# Nanobody substitutions against a phage tail assembly protein

The target was a phage tail assembly protein from Gammaproteobacteria, possibly a single domain of it.

Target sequence: MRARAPSRSTSPAWAWSGCSVMSEEIVIQLKHPVTYTADKFEGGGERTLEELRLPPRIKAKHLRAMDQAKGEIGKVLALVMAMTGLPQAAVDELDSADVEAVTEALAGPLSGSPGTGPTSSG

Starting nanobody: QVQLQESGGGLVQAGGSLRLSCAASGRTSGIYLMGWFRQAPGKEREFVAAIFRRSGSTKYVDSVKGRFTISRDNSKNTVYLEMNSLKPEDTAVYYCGAAGLLRVLLQLSEDSFYWGQGTQVTVSS

Backbone model:
Amino acid sequence: MRARAPSRSTSPAWAWSGCSVMSEEIVIQLKHPVTYTADKFEGGGERTLEELRLPPRIKAKHLRAMDQAKGEIGKVLALVMAMTGLPQAAVDELDSADVEAVTEALAGPLSGSPGTGPTSSG
Amino acid sequence: QVQLQESGGGLVQAGGSLRLSCAASGRTSGIYLMGWFRQAPGKEREFVAAIFRRSGSTKYVDSVKGRFTISRDNSKNTVYLEMNSLKPEDTAVYYCGAAGLLRVLLQLSEDSFYWGQGTQVTVSS
């Protein structure tokens, strides 16, 4: 357990400066804000969403959530739920334009890859 | 299976214009993104422009912004690339590519894209 302590050493050159850079959440302003009724576990009442906050990369737990859902749209909504932590009641009210904005943000810049000649696709 | 058929390539002098077309056929309901990539001799294939099917949002590589315009006609499952103010460095084989949503999100190998055969664009100085 002592091995973890060096990773939090105070040297500004190596300790934490690289760990926090460029790993910021993706924040998407909703074109169509959502109002939903919060579950009693969340304190109840109406909640309004004006933005979504997502981690910048898709991880294995998000892929597992997608795999358990059926249909392409269901998989996308499962991804949104897993990445945002929002309840289904909120995610089900998202406008389709806002769902697409999430997918576009996660796609990032489209980098051309080398011409890899995929002869096995047929 | 999705088939992509490109057209509109050719030889043009610098400063000229061309319009590329790419028609998709087959099981096109799963396509969420269509776009154009290009490959010059001895170089890797690079992204040029893309359009998202539902929103119509577009993305461009910086070197073509202001000169190239991607557009779509969803009734024909066709995308177009209007190329204006062409430069010799735009010379390449231009490929139409199409991908489903999951392929784009997971950034799987471009082997998972559907590709056309390419069309040659040559810009003479």

The target site comprised helices bearing acidic residues (Glu72, Glu100, Glu104) among nonpolar ones, and an adjoining loop containing Leu110. Numbering is sequential along each chain, and residues belong to the nanobody unless assigned to the target. All structures and effects on binding were computed, and none was measured experimentally.

## CDR2 and the acidic helix

The first variant was Y32G/S55Y/L105I. Tyr32 had no stable contact, Ser55 hydrogen-bonded to target Glu100 and Glu104, and Leu105 lay against target Thr103 and Leu106. It ranked worse than the starting design. No reliable binding pose emerged, leaving the cause unresolved.

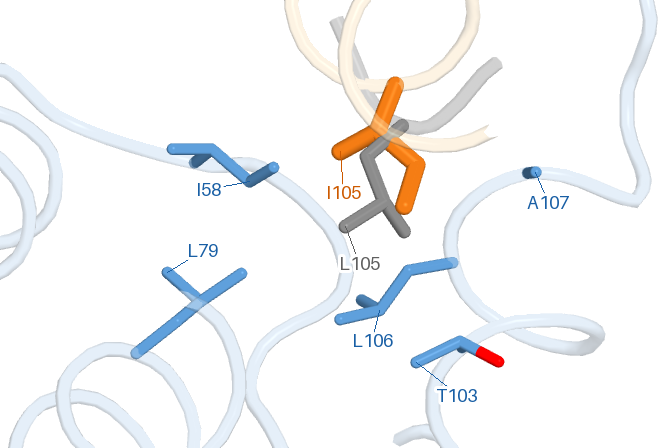
L105I near target Leu79, Thr103 and Leu106, with the old side chain gray, the new one orange and target residues blue. Only one of the repeated predictions is pictured each time, with dashes for its possible hydrogen bonds; some don't hold up in repeat predictions, and the text doesn't count them.

S55E/S57L/G100T replaced both serines that hydrogen-bonded to target Glu104, plus a glycine without lasting contacts. The result was a predicted loss. The variant could not be placed with confidence; removing hydroxyls and adding negative charge beside glutamates may have contributed.

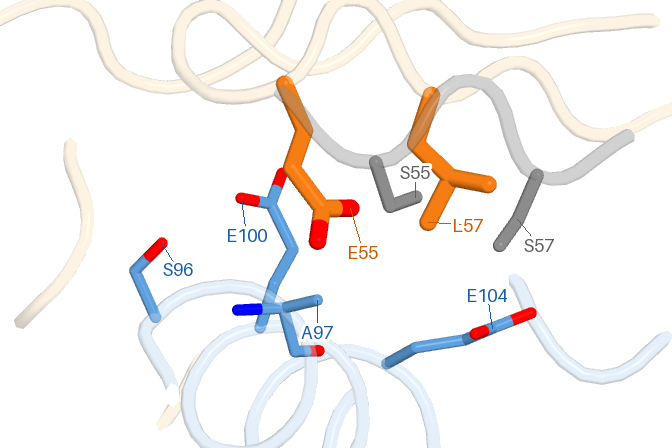
S55E/S57L beside target Glu100 and Glu104.

In F52Y/R54V/S55L, Ser55 changed along with Phe52, which rested on target Glu104, and Arg54, which grazed target Glu100. This variant was predicted to bind more weakly. Its pose was uncertain, perhaps because two polar partners for the acidic helix had become nonpolar.

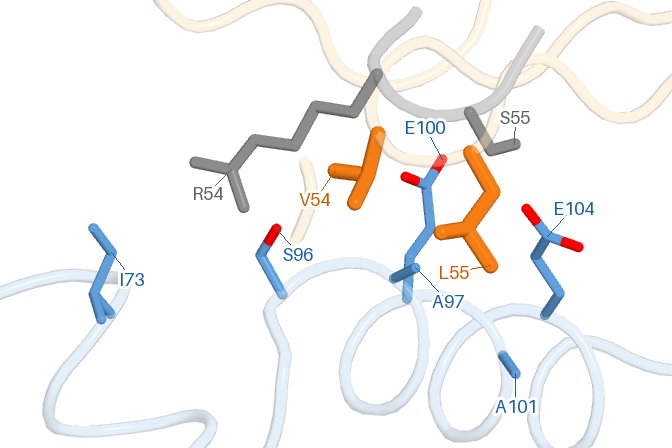
R54V/S55L laid onto the earlier pose, near target Ala97, Glu100 and Glu104.

Y32W/F52E/G100L altered two residues lacking steady contacts and removed the Phe52 ring from target Glu104. It ranked worse, so the starting design remained the best so far. Repulsion between glutamates was plausible, but there was no dependable pose to inspect.

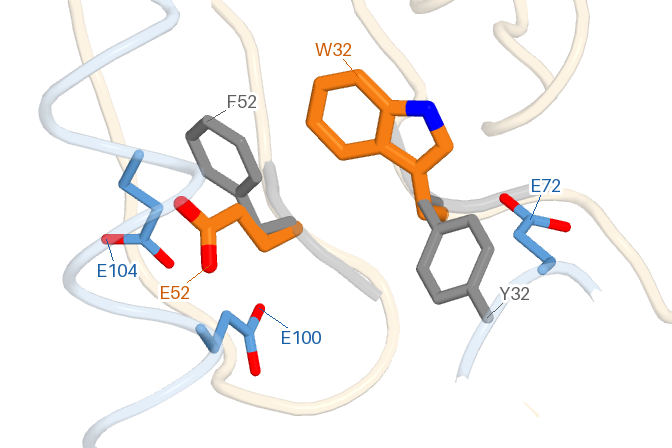
Y32W/F52E laid onto the earlier pose, with target Glu72, Glu100 and Glu104.

## CDR3 and CDR1 along the helices

L101P/R103G/S109G changed Leu101, which touched target Glu72, Val76 and Thr103, and two residues with no regular partner. The variant ranked better and became the best design so far. Pro101 kept the contacts with target Glu72 and Val76 in a shifted pose. Tyr32 now met target Glu100, Arg54 met target Ala97, and Leu102 gained a backbone hydrogen bond to target Glu72, while Leu106 left target Leu63. A rigid proline and flexible glycines may together have reshaped CDR3 to fit.

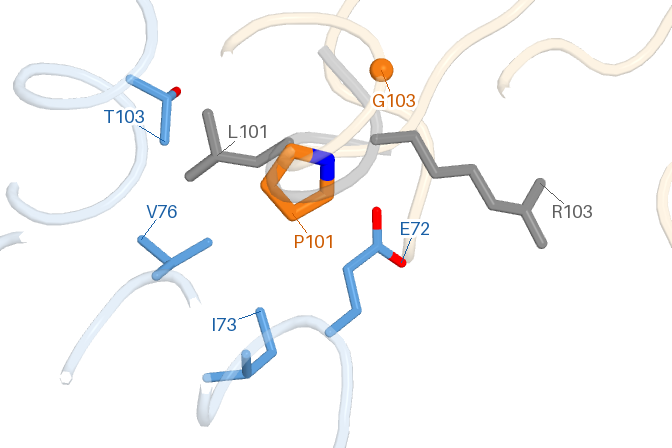
L101P/R103G near target Glu72 and Val76, with the old binder laid onto the new pose.

Next came Y32F/Q107G. Tyr32 had been resting against target Glu100 and Thr103, and Gln107 against target Leu110. The pair brought a predicted gain and was carried forward. Phe32 additionally reached target Ile73 and Val99, suggesting that a ring without a hydroxyl suited this nonpolar patch. Gly107 only brushed target Ser111. As the pose moved, Phe52 and Arg54 gained contacts with target Glu100, although Ser55 lost its bond to target Glu104.

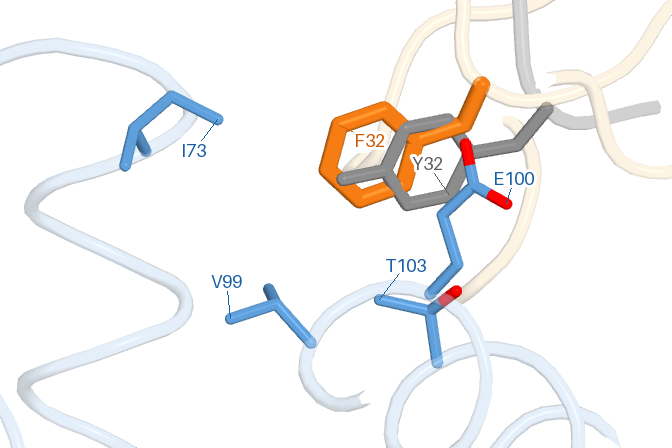
Y32F among target Ile73, Val99, Glu100 and Thr103.

L106Y/F113W enlarged Leu106, which skimmed target Leu110 and Ser111, and Phe113, which had no persistent contact. Predicted to bind more tightly, this variant became the best design so far. The pose shifted, but Tyr106 only grazed target Met66 and Trp113 found no steady partner, so the contacts did not explain the gain.

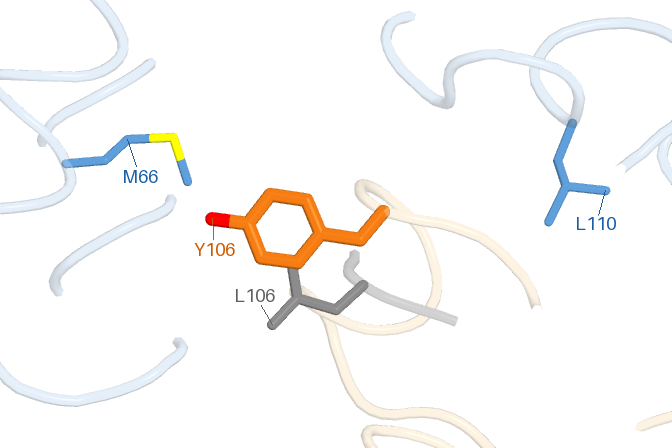
L106Y with target Met66 and Leu110.

## Around the target's glutamates

S57K/L108K put lysines in place of Ser57, hydrogen-bonded to target Glu104, and Leu108, in faint contact with target Pro118. It ranked worse. Lys57 formed a salt bridge with target Glu104, and Lys108 lightly touched target Leu110. The new bridge may have added little because Lys59 already paired with that glutamate.

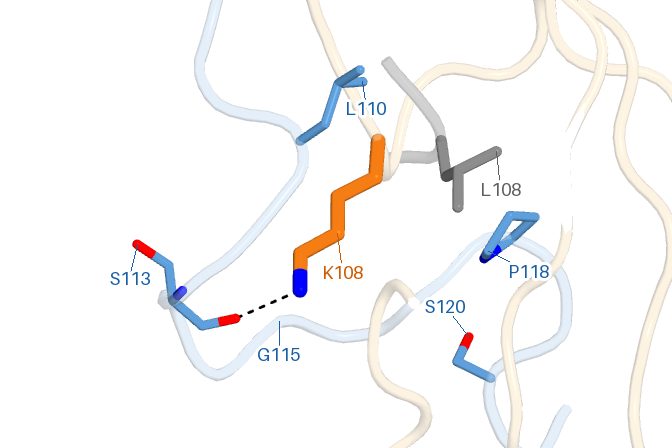
L108K near target Leu110 and Pro118.

Before P101R/G107Y, Pro101 sat against target Glu72 and Val76, while Gly107 had no stable contact. The variant was predicted to bind more weakly. Arg101 formed salt bridges with target Glu72 and Glu100, and Tyr107 hydrogen-bonded to target Asp67 and Lys75. However, Phe32 lost target Ile73 and Val99 as the pose changed. The added polar contacts, which carry a cost in shedding water, may not have repaid the lost nonpolar packing.

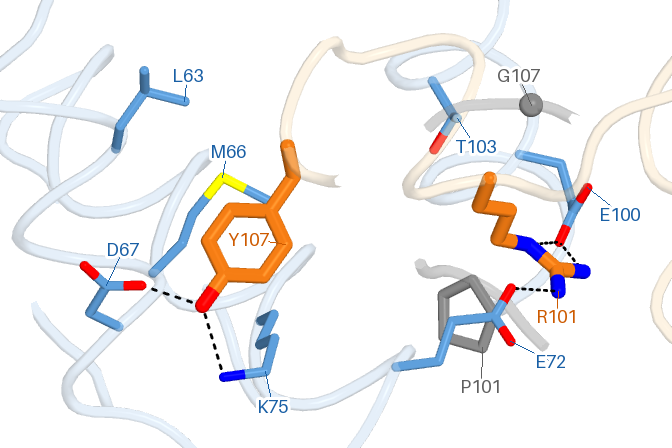
P101R/G107Y with target Asp67, Glu72, Lys75 and Glu100.

R54K/V104L/L108I made three conservative substitutions. Arg54 had lain along target Ser96 and Ala97 and formed a salt bridge with target Glu100; Val104 touched target Thr103, and Leu108 grazed target Pro118. A predicted loss followed. Lys54 kept the backbone hydrogen bond to target Glu100 but lacked the salt bridge, Leu104 made only glancing contacts, and Ile108 had no steady ones. Either the missing bridge or looser packing could have been responsible.

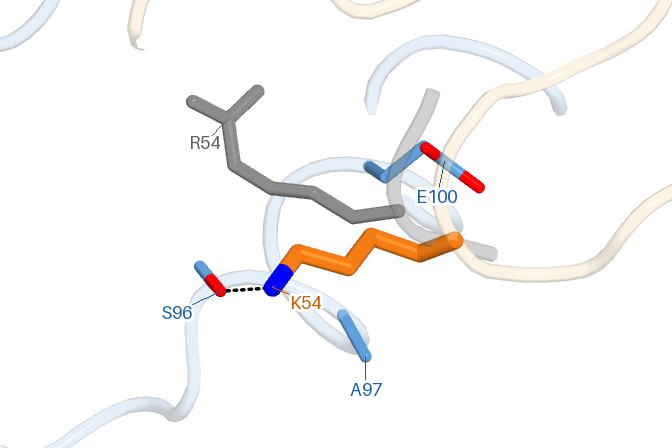
R54K beside target Ser96, Ala97 and Glu100.

K59R/G100L replaced Lys59, salt-bridged to target Glu104, and Gly100, which scarcely reached target Glu72. The variant ranked better, and both substitutions were kept. Arg59 preserved the bridge and Leu100 settled against target Glu72, while Phe47, Arg54 and Val104 gained contacts with target Leu110, Ser96 and Ala107, respectively. Added packing probably helped, though G100L had also appeared in an earlier losing variant, so any benefit may depend on context.

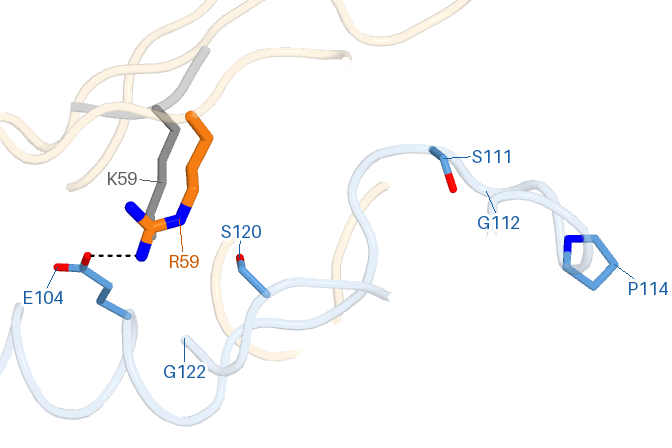
K59R with target Glu104 and Ser111.

## The CDR2 and CDR3 contact surfaces

F52T/P101H/L102F changed Phe52, lying on target Glu100 and Glu104; Pro101, on target Glu72; and Leu102, on target Glu72 and Lys75. It ranked far worse. Thr52 and His101 hydrogen-bonded to target Glu100 and Thr103, respectively, but Phe32 lost target Ile73 and Val99, and Phe47 lost target Leu110. As with arginine, a larger residue at position 101 may have displaced Phe32.

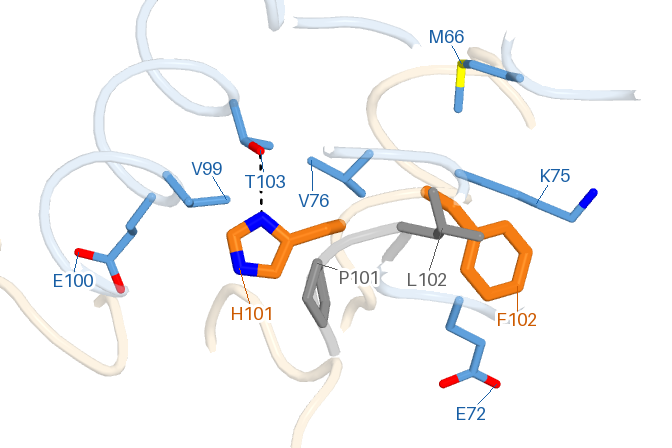
P101H/L102F near target Glu72, Val76 and Thr103.

P101D/L105H/Y106M replaced that proline together with Tyr106, a marginal contact, and Leu105, which nestled against target Leu79, Thr103 and Leu106 and shared a backbone hydrogen bond with target Gly108. The predicted loss was large. No trustworthy pose was found; an acid near target Glu72 and a polar ring in a mostly nonpolar patch were both plausible causes.

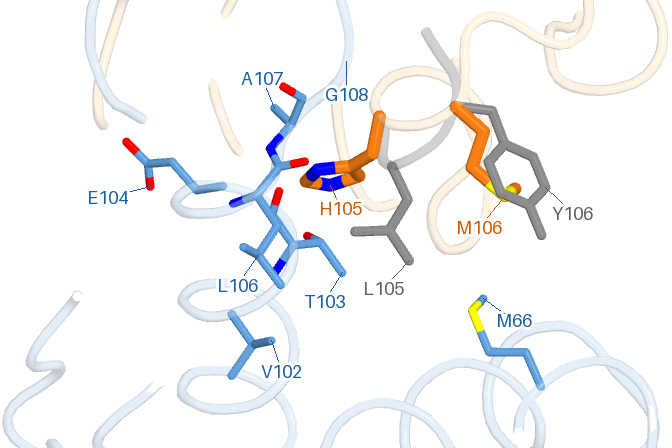
L105H/Y106M laid onto the earlier pose, near target Met66, Thr103 and Leu106.

In R54S/G103D, the old arginine spanned target Ser96, Ala97 and Glu100, and the glycine just reached target Glu72. The variant was predicted to bind far more weakly. Ser54 contacted only target Glu100, Asp103 had no lasting partner, and Phe32 again left its nonpolar patch. Losing arginine's reach while making the binder more negative probably suited this acidic site poorly.

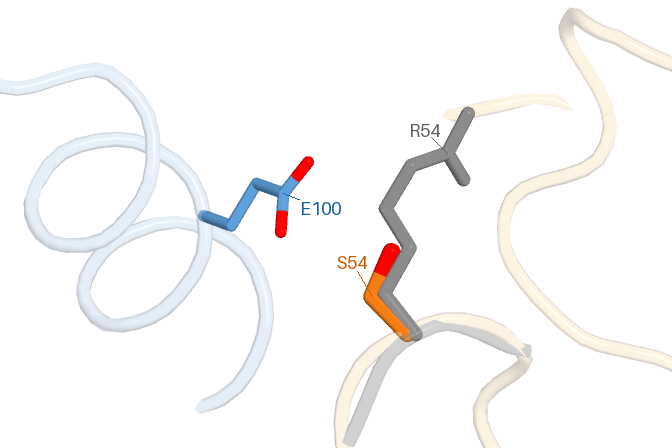
R54S beside target Glu100, with the old binder laid onto the new pose.

R54N/V104S changed the same arginine and Val104, which rested on target Thr103 and Ala107. This variant ranked far worse. Asn54 and Ser104 hydrogen-bonded to target Glu100 and Thr103, respectively, but the salt bridges from positions 54 and 59 disappeared, as did the backbone bond between Leu105 and target Gly108. Neutral hydrogen bonds apparently could not replace charge pairing and packing.

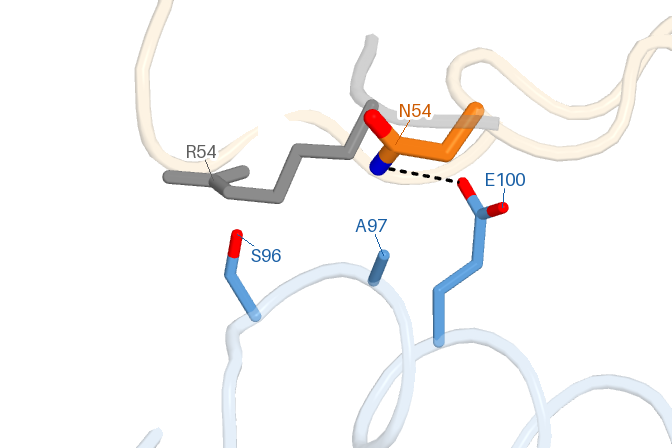
R54N with target Ser96, Ala97 and Glu100.

F52P/S57G removed the ring covering target Glu100 and Glu104 and the hydroxyl bonded to the latter. Predicted binding was much weaker. The model gave no reliable pose; beyond removing those side chains, proline and glycine may have distorted CDR2.

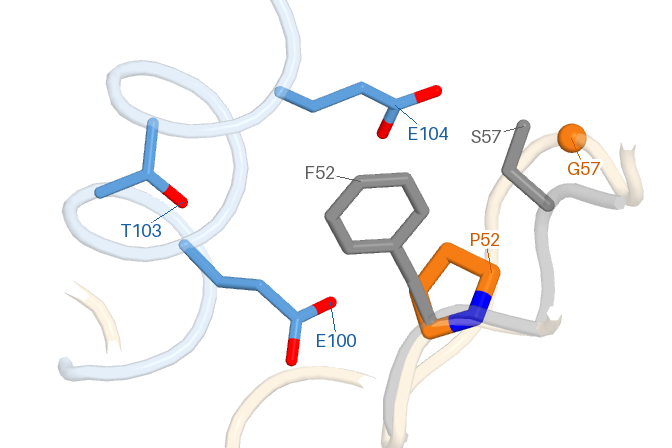
F52P/S57G laid onto the earlier pose, with target Glu100, Thr103 and Glu104.

## The whole interface

The best design overall carried Y32F/K59R/G100L/L101P/R103G/L106Y/Q107G/S109G/F113W. It ranked far better than the start, and its interface was predicted with confidence.

Final sequence: QVQLQESGGGLVQAGGSLRLSCAASGRTSGIFLMGWFRQAPGKEREFVAAIFRRSGSTRYVDSVKGRFTISRDNSKNTVYLEMNSLKPEDTAVYYCGAALPLGVLYGLGEDSWYWGQGTQVTVSS

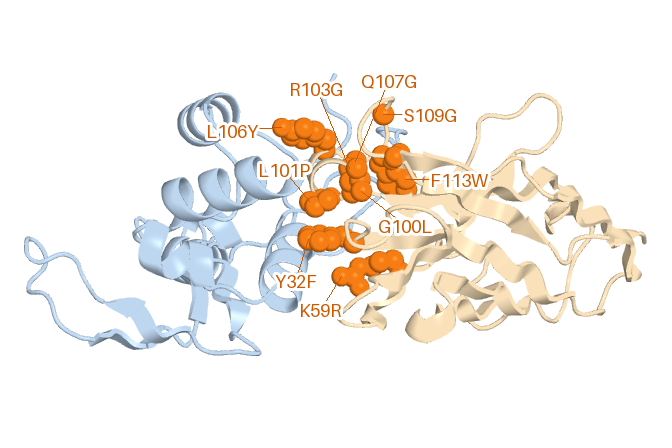
The final complex, with the target pale blue, the binder pale orange and side chains that differ from the start as orange spheres.

Because substitutions always came in groups, preferences at single positions remain inferences. In CDR2, the predictions favored Arg54 and Arg59 paired with target Glu100 and Glu104, Phe52 lying across both glutamates, and small hydrogen-bonding serines at 55 and 57. They also favored nonpolar side chains for the target's nonpolar patches: Phe32 on target Ile73 and Val99, Val104 on target Ala107, Leu105 on target Leu79 and Leu106, and Phe47 and Trp113 on target Leu110. In CDR3, they favored Leu100, a compact Pro101 and Leu102 around target Glu72, followed by backbone hydrogen bonds to target Gly108 and Pro109.

The predictions argued against adding acidic residues, replacing Phe52 or Arg54, and gaining salt bridges or hydrogen bonds at the expense of the packing around Phe32.